A binder for this site had to cover exposed nonpolar side chains while also satisfying the charged groups and backbone amides among them, since burying a polar group without a partner is costly. The target was a DUF262 domain-containing protein from Flavobacteriaceae, and the starting design was a helical minibinder of 69 residues. All structures and binding effects described here were computed, not measured.

Target sequence: MNTPIKNQILSHKSWKDLEPKVNENLETYDSYYERIEKLNYSHIPKEVIHQWIFPLYNDQNSIKNYSWIDLSKVKFDLIEVKTSFFNDLSIIDDNKKMVNEYPINKFALWHRKFWEDNGTWEIPPIIIDVASFINEKPDNSEMNGKYQLIEGHNRLGTLKLLLKDGRIKIVEKHSVWVMLIED

Starting binder sequence: SLEEAVEEVEKEGRKIGFWLDNPGAPRVQKAVIESGRKVAKEKGLSKELLKEIFKFYDFSEEQAEEAAS

A model of the two together, with the target as the first chain:
Amino acid sequence: MNTPIKNQILSHKSWKDLEPKVNENLETYDSYYERIEKLNYSHIPKEVIHQWIFPLYNDQNSIKNYSWIDLSKVKFDLIEVKTSFFNDLSIIDDNKKMVNEYPINKFALWHRKFWEDNGTWEIPPIIIDVASFINEKPDNSEMNGKYQLIEGHNRLGTLKLLLKDGRIKIVEKHSVWVMLIED
Amino acid sequence: SLEEAVEEVEKEGRKIGFWLDNPGAPRVQKAVIESGRKVAKEKGLSKELLKEIFKFYDFSEEQAEEAAS
Repeated sequence: MNTPIKNQILSHKSWKDLEPKVNENLETYDSYYERIEKLNYSHIPKEVIHQWIFPLYNDQNSIKNYSWIDLSKVKFDLIEVKTSFFNDLSIIDDNKKMVNEYPINKFALWHRKFWEDNGTWEIPPIIIDVASFINEKPDNSEMNGKYQLIEGHNRLGTLKLLLKDGRIKIVEKHSVWVMLIED
Repeated sequence: SLEEAVEEVEKEGRKIGFWLDNPGAPRVQKAVIESGRKVAKEKGLSKELLKEIFKFYDFSEEQAEEAAS
């Protein structure tokens, strides 16, 4: 009789294929990407892997909510959305505080200068098209609304703070990566 | 200066998974420590400046002391 797996979420093979090396010092992204670029995931933008799967492979929310998805069958569209788009963006419960209360701050100096110069984030956040996945999702995965934020919670919180602050001119449209099912 | 040192730590940290959107994630916290220590060694940063860098990223005094040791 097997002991129940604590997580109970079965990650898809495509998630497991993208596992960073788990030894001694942390693997660099360049070394990691050299290893995984030989796999059939070149349709996933490097910038998506770099900001999400690479740092968060073992993050419990990423595992619970998204690791079940067959990543060989998704695509990522880079689109521009109006600032008002984010009013309806779903945020998982664990990340609402960062988005709504303390994204913080300008302690990341290169982020602050980019916002001042450009009025938006340098690296587009990642959202999921919920309709593409809702019928297949596991019962305990959190997926709500029309679009849900996968990654970029501090960036979205920063946008909201800067809009309220008013000291920096924010542009009308912002880039986001949308994950959806490949047709 | 602290600003210059933080900028270098972030530049190094992004190579190994330091990403500001998940500062509480275990891999991200480890990336902050590893990149901070690397920059401190390469640039000759004092222990006190290194502790200030870690506290800048919300490490407690105790956590910063341990990470800078």

Each round altered the reference, meaning the best design up to that point, and was compared with it.

In round 1, with E10W in place, the binder was predicted to hold the target about as before. Glu10, in the binder's first helix, had packed against target Trp110, and the new tryptophan did likewise, while binder Arg14 lost its contact with that residue. The larger ring may simply have traded one contact for another. The starting design remained the reference.

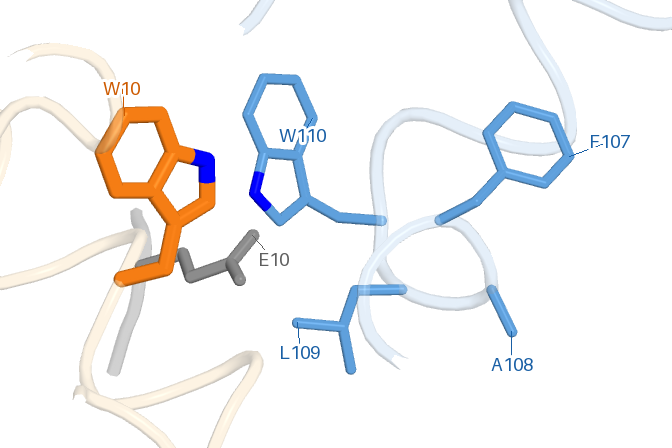
E10W near target Leu109 and Trp110, with the old side chain in gray, the new one in orange and target residues in blue. Only one of the repeated predictions is pictured each time, with dashes for its possible hydrogen bonds; the text goes by what most predictions agree on, which may be fewer bonds.

Round 2 compared K30P with the reference, and predicted binding was far weaker. Lys30, in the binder's second helix, had rested against target Leu26, but the variant could not be docked reliably. Proline lacks both a long side chain and the amide hydrogen needed within a helix, so it probably disturbed the helix as well as the contact.

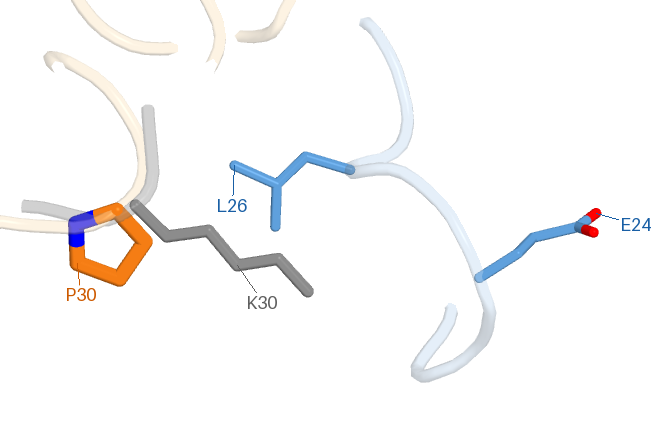
K30P, laid onto the earlier design's pose, near target Glu24 and Leu26.

Round 3 examined R27K, which was predicted to reduce binding. Arg27, also in the binder's second helix, had lain against target Leu26, Phe54 and Pro55 and hydrogen-bonded to the backbone of target Glu27. Lysine yielded no dependable model of the complex. Because the charge was conserved, arginine's flat guanidinium group, with its several hydrogen-bond donors, was probably what mattered.

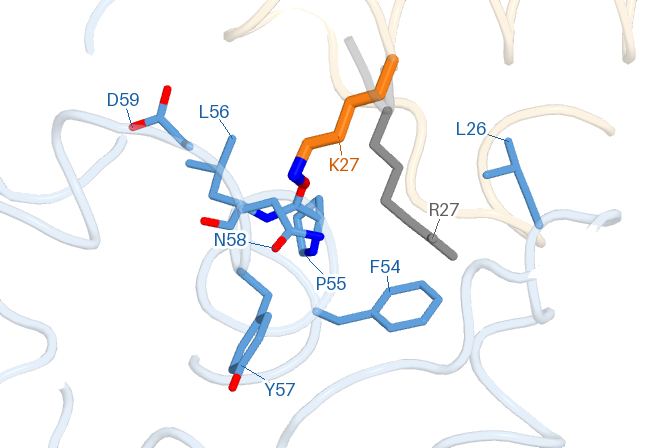
R27K near target Leu26, Phe54 and Pro55.

The F56A variant of round 4 was expected to bind about as well as the reference. Phe56, in the binder's third helix, had no persistent target contact, and alanine only grazed target Lys106. Binder Glu7 gained a contact with target Trp110. The phenyl ring appeared dispensable, but the mutation was not retained.

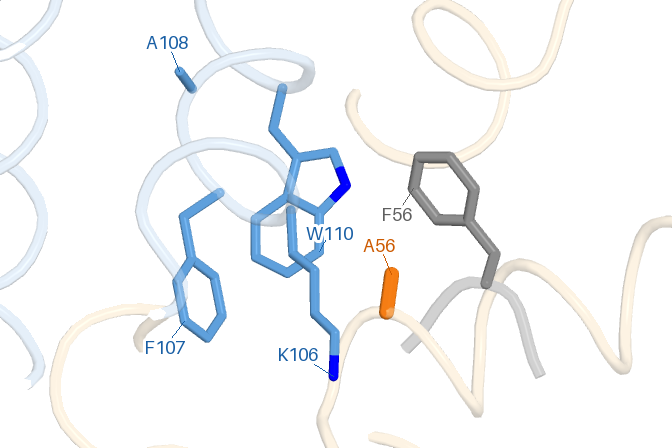
F56A near target Lys106, Phe107 and Trp110.

For round 5, the calculations indicated that D21T with F56M disfavored complex formation. Asp21, in the binder loop between the first two helices, had formed a salt bridge with target Arg155 and hydrogen bonds to the backbone of target His153, Asn154 and Arg155. Neutral threonine kept none of these, and binder Asn22 left target Leu56. Binder Met56 reached target Leu109. Losing a carboxylate so well matched to its surroundings was the likelier cause, although neither mutation was tested alone.

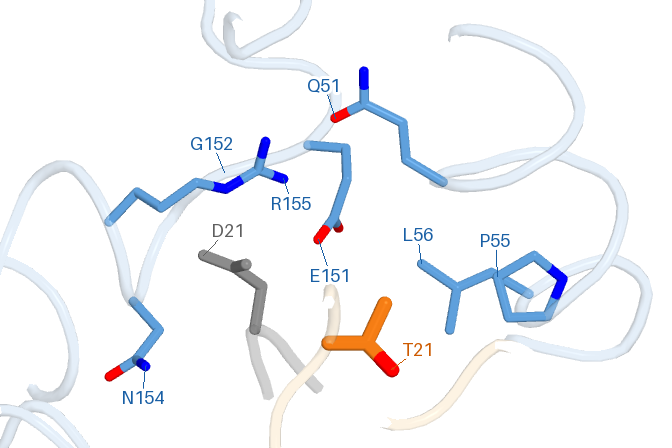
D21T near target Glu151, Asn154 and Arg155.

When A31F and E34G were introduced in round 6, the binder was predicted to hold the target far more loosely, and no reliable pose emerged. In the binder's second helix, Ala31 had only brushed target Leu26, while Glu34 had packed against target Asn25 and Leu26 and hydrogen-bonded to the Leu26 backbone. Glycine removed that side chain and tends to loosen helices, and phenylalanine may have crowded the site. Either could have been responsible.

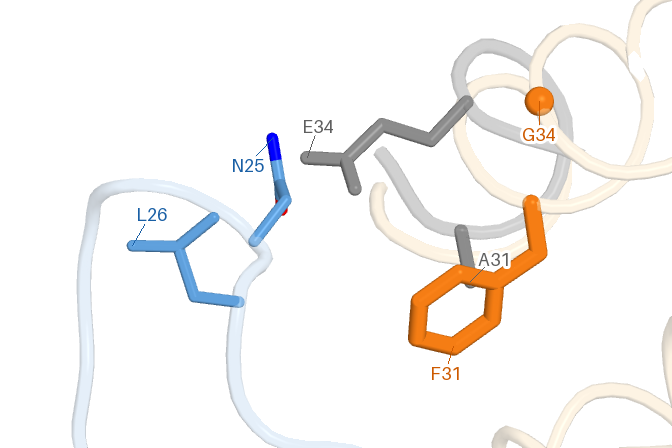
E34G and A31F near target Asn25 and Leu26.

Round 7 set E34Q with D58E against the reference, and predicted binding was stronger. Binder Gln34 preserved the glutamate's packing and its hydrogen bond to the target Leu26 backbone. In the loop after the binder's third helix, the longer Glu58 reached target Ile104, where aspartate had made no lasting contact. Binder Leu20 also met target Asn154. Removing a charge near the acidic target residues Glu24 and Glu27 may have helped, but the two contributions could not be separated. This variant became the reference.

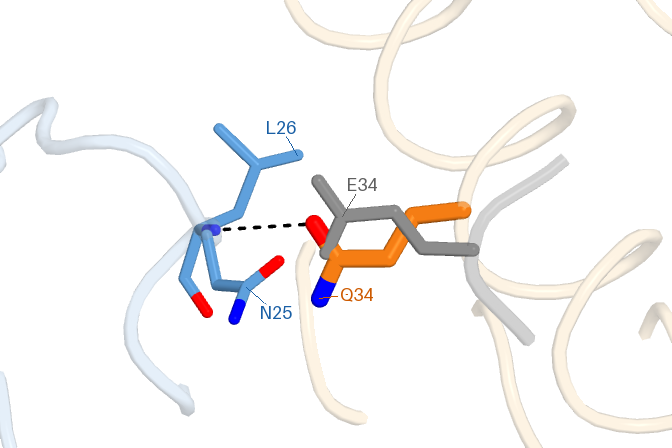
E34Q near target Asn25 and Leu26.

Round 8 combined E8A, W19L and S69N, which together were predicted to reduce binding. Binder positions 8 and 69 made no sustained target contact before or after. Trp19, in the binder's first loop, had packed against target His50, Gln51, Pro55 and Ile123 and hydrogen-bonded to the His50 backbone, whereas leucine retained only Gln51. Binder Arg14, Leu20 and Asp21 also lost contacts. The smaller side chain at position 19 was the most plausible cause.

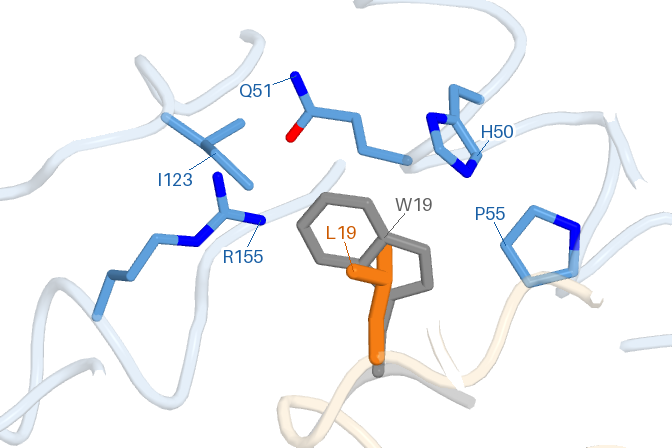
W19L near target His50, Gln51, Pro55 and Ile123.

In round 9, the variant carrying L20Y, P23F and A25K, all in that binder loop, was predicted to bind less avidly than the reference. Tyr20 added packing against target Phe107, His111 and Arg155 and hydrogen bonds to target His111 and Asn154, and Lys25 turned a contact with target Asp59 into a salt bridge. However, Phe23 gave up the proline's packing against target Met98 and Ile104, and binder Asp21 lost its hydrogen bond to the target His153 backbone. The new interactions may have come at the expense of the loop's shape, which proline would have helped to fix.

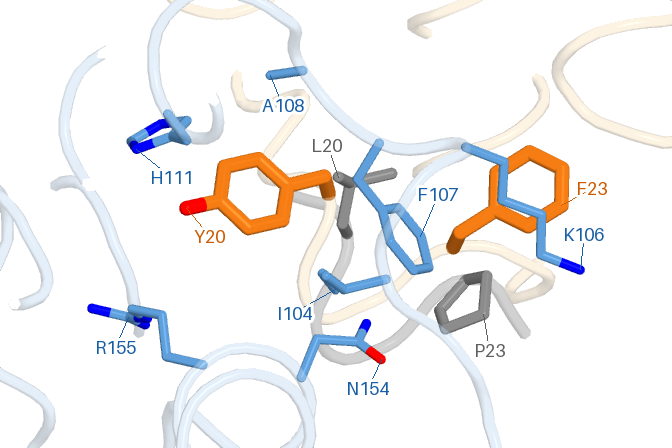
L20Y and P23F near target Ile104, Phe107, His111 and Asn154.

The calculations for round 10 indicated that F56E was essentially neutral toward complex formation. Binder Phe56 packed against target Lys106 in the current reference, and glutamate replaced this contact with a salt bridge. Binder Leu20 gained a contact with target Ile104. Exposed ion pairs often barely repay the cost of shedding water, and the indifference to alanine had already suggested a peripheral position. The reference was unchanged.

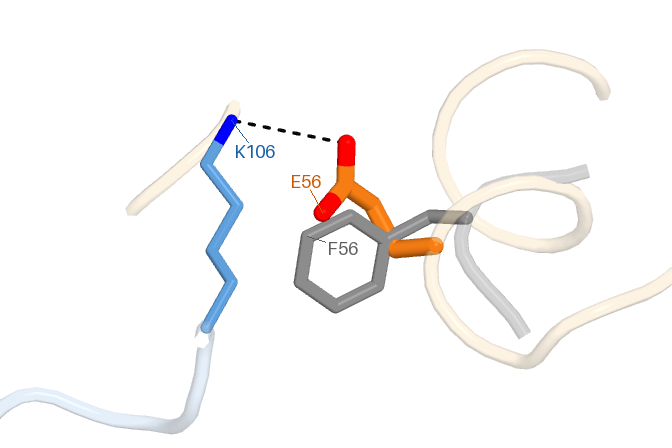
F56E near target Lys106.

Once Q34R was made in round 11, the binder was predicted to hold the target far more tightly. Arginine kept the hydrogen bond to the target Leu26 backbone but lost the glutamine's packing, and the binder shifted on the target. The backbone pairing with target Tyr29 passed from binder Lys15 to Ile16, and the hydrogen bond to target His50 passed from the backbone of binder Arg14 to that of Gly17. Binder Phe18 came to rest on target Leu26. The gain may therefore have reflected the new alignment more than any local contact of the arginine. This variant became the reference.

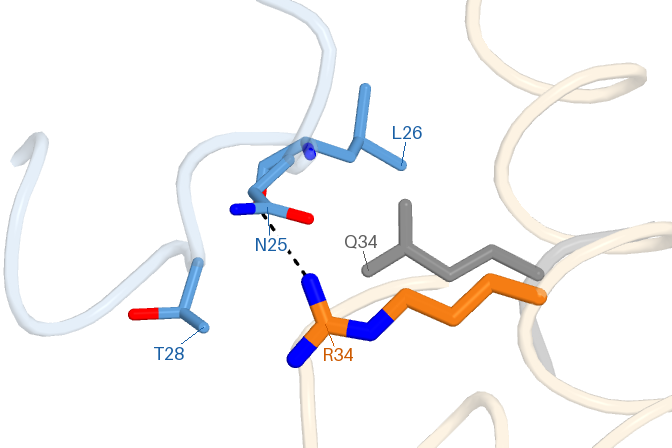
Q34R near target Asn25, Leu26 and Thr28.

Round 12 compared I16V, F18L and A31R together with the reference, and predicted binding was far weaker, with no trustworthy pose. Binder Ile16 had packed against target Thr28, and binder Phe18 had covered the nonpolar patch of target Leu26, Phe54 and Pro55. Shrinking both may have left this surface poorly filled. Alternatively, the long, charged arginine at binder position 31 may have fitted badly beside target Leu26.

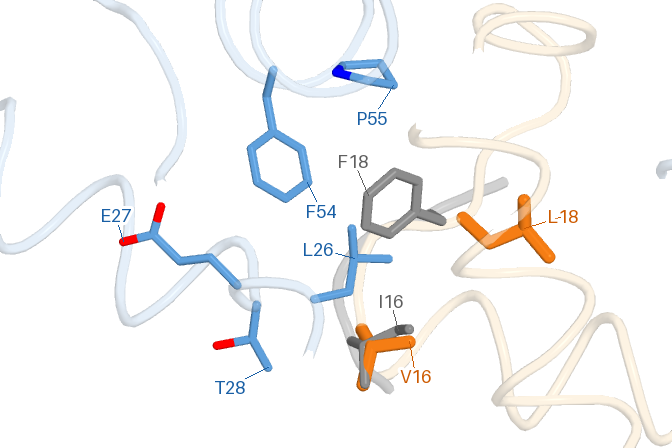
I16V and F18L, laid onto the earlier design's pose, near target Leu26, Thr28, Phe54 and Pro55.

Round 13 examined I16Y, A31F and F56I, a combination predicted to reduce binding sharply. Binder Tyr16 spread across target Leu26, Glu27 and Thr28, binder Phe31 pressed on Leu26, and binder Ile56 contacted target Leu109 instead of Lys106. The backbone bonds to target Tyr29 and His50 reverted to binder Lys15 and Arg14, and binder Phe18 lost target Leu26 and Phe54. The added rings appeared to have displaced Phe18 and undone the alignment of round 11, although no single mutation could be blamed.

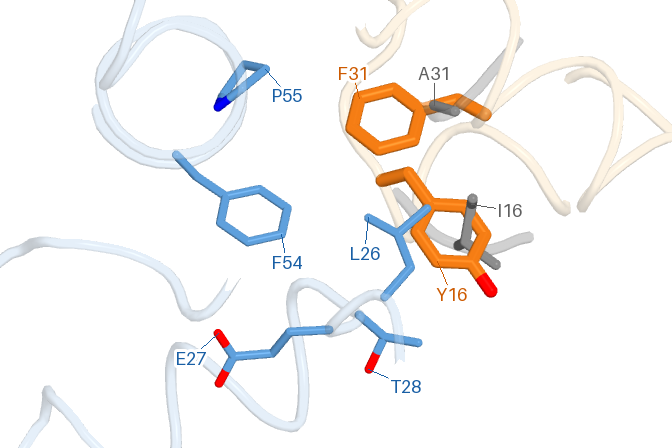
I16Y and A31F near target Leu26, Glu27, Thr28 and Phe54.

In round 14, the variant with W19L alone was expected to bind far less avidly than the reference. Binder Trp19 now spanned target His50, Gln51, Trp110 and Ile123. Leucine kept Trp110 and Ile123, and its backbone hydrogen-bonded to Trp110, but it no longer reached His50 or Gln51. This isolated the mutation suspected in round 8 and suggested that the site needed the breadth of an indole ring.

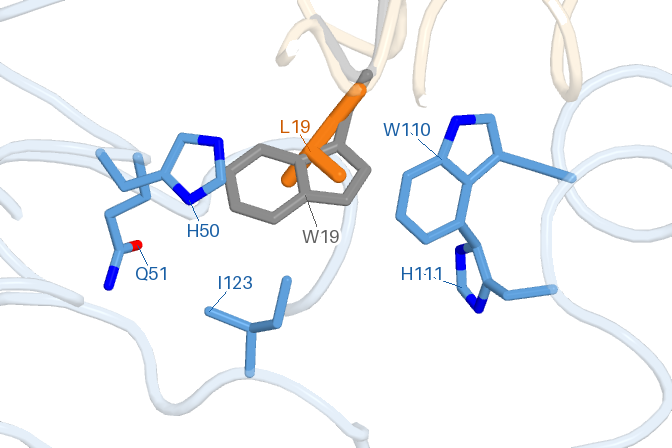
W19L near target His50, Gln51, Trp110 and Ile123.

The calculations for round 15 indicated that Y57K strongly disfavored complex formation. Tyr57, in the binder's third helix, had no regular target contact, and lysine merely skimmed target Lys106. Binder Val28 gained a contact with target Pro55, while binder Asp21 lost one with target Asn154. These small changes did not explain so large an effect. The tyrosine may have supported the binder's own fold, or the new charge may have been unwelcome near Lys106.

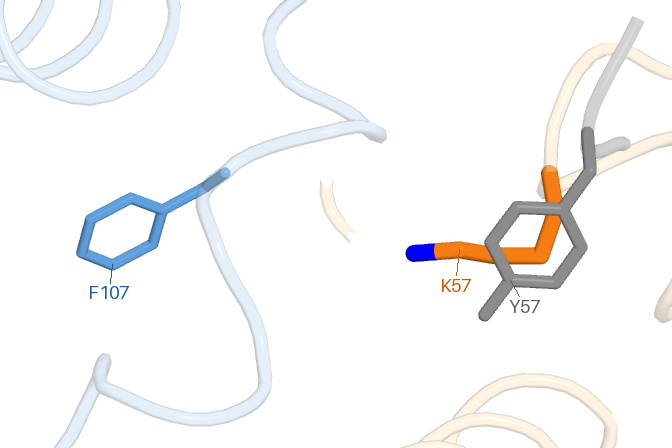
Y57K near target Phe107.

With G13A, N22K and R34Q introduced in round 16, the binder was predicted to hold the target more tightly. Binder Asn22 had packed against target Leu56 and hydrogen-bonded to target Glu151. Lysine kept Leu56, formed a salt bridge with Glu151, packed against target Met98 and His153, and hydrogen-bonded to His153. Its aliphatic stem and charged tip thus suited a mixed nonpolar and acidic site. Binder Ala13 made no lasting target contact but may have stiffened the first helix.

Binder Gln34 regained target Asn25 and kept the bond to the Leu26 backbone, while binder Ile16 reached target Leu26 and binder Lys30 bonded to the target Asn23 backbone. The backbone alignment of round 11 survived without the arginine. Lys22 offered the clearest explanation for the gain, though it was not tested alone. All three mutations were carried into the new reference.

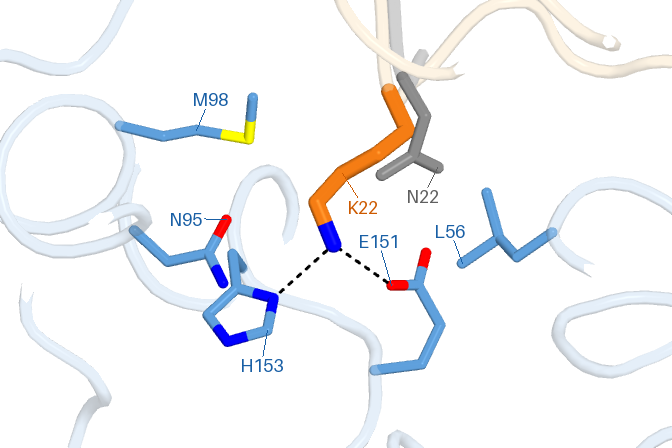
N22K near target Leu56, Met98, Glu151 and His153.

Round 17 set E3L, L20D and D21S against the reference, and predicted binding was far weaker. Binder Leu3 lost the glutamate's marginal contacts with target Leu109 and Arg112. Binder Asp21 had paired with target Arg155, despite lying near the like charge of target Glu151, and serine made only glancing contacts. Binder Asp20, replacing a leucine that had hardly met the target, took over the salt bridge, but binder Lys22 lost its packing on target Leu56 and its bonds to Glu151 and His153. Moving the carboxylate by one residue probably rearranged the loop.

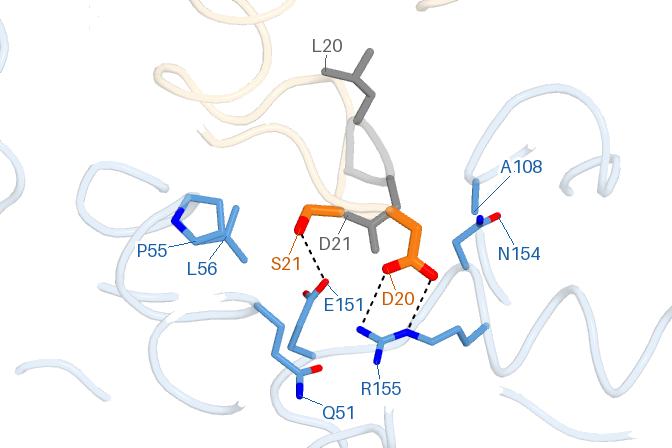
D21S and L20D near target Glu151, Asn154 and Arg155.

The round 16 design was the best overall. It differed from the start by G13A, N22K, E34Q and D58E, had a confidently modelled interface, and was predicted to bind far more strongly than the starting design.

Final binder sequence: SLEEAVEEVEKEARKIGFWLDKPGAPRVQKAVIQSGRKVAKEKGLSKELLKEIFKFYEFSEEQAEEAAS

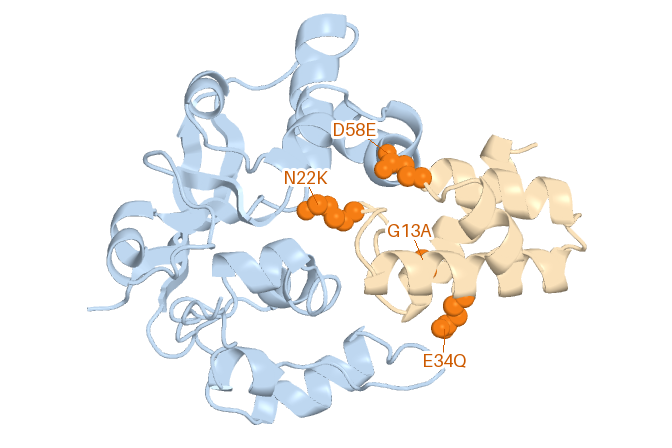
The whole final complex, with the target in pale blue, the binder in pale orange and the side chains that differ from the start as orange spheres.

For this target, the predictions favored an interface centered on binder residues 16 to 23. The backbones of Ile16 and Gly17 bonded to target Tyr29 and His50, Phe18 covered target Leu26, Phe54 and Pro55, and the broad ring of Trp19 bridged target His50, Gln51, Trp110 and Ile123. An acid at binder position 21 faced target Arg155, a long basic side chain at 22 met target Glu151, and Pro23 lay against target Met98 and Phe107. In the binder's second helix, the favored arrangement was arginine at 27, lysine at 30, a small residue at 31, and glutamine or arginine at 34, where the long polar side chains could bond to the target backbone. Binder Glu58 paired with target Lys106 in the final model, while positions 10 and 56 tolerated the single substitutions tried without gaining from them.

The predictions argued against leucine at binder position 19, lysine at 27 or 57, and proline at 30. Less certainly, because the mutations came in groups, they also argued against removing Asp21, Pro23 or the side chain at 34, shrinking Phe18, resizing Ile16 and enlarging Ala31. Above all, they disfavored new contacts that came at the cost of the loop's fit against the target.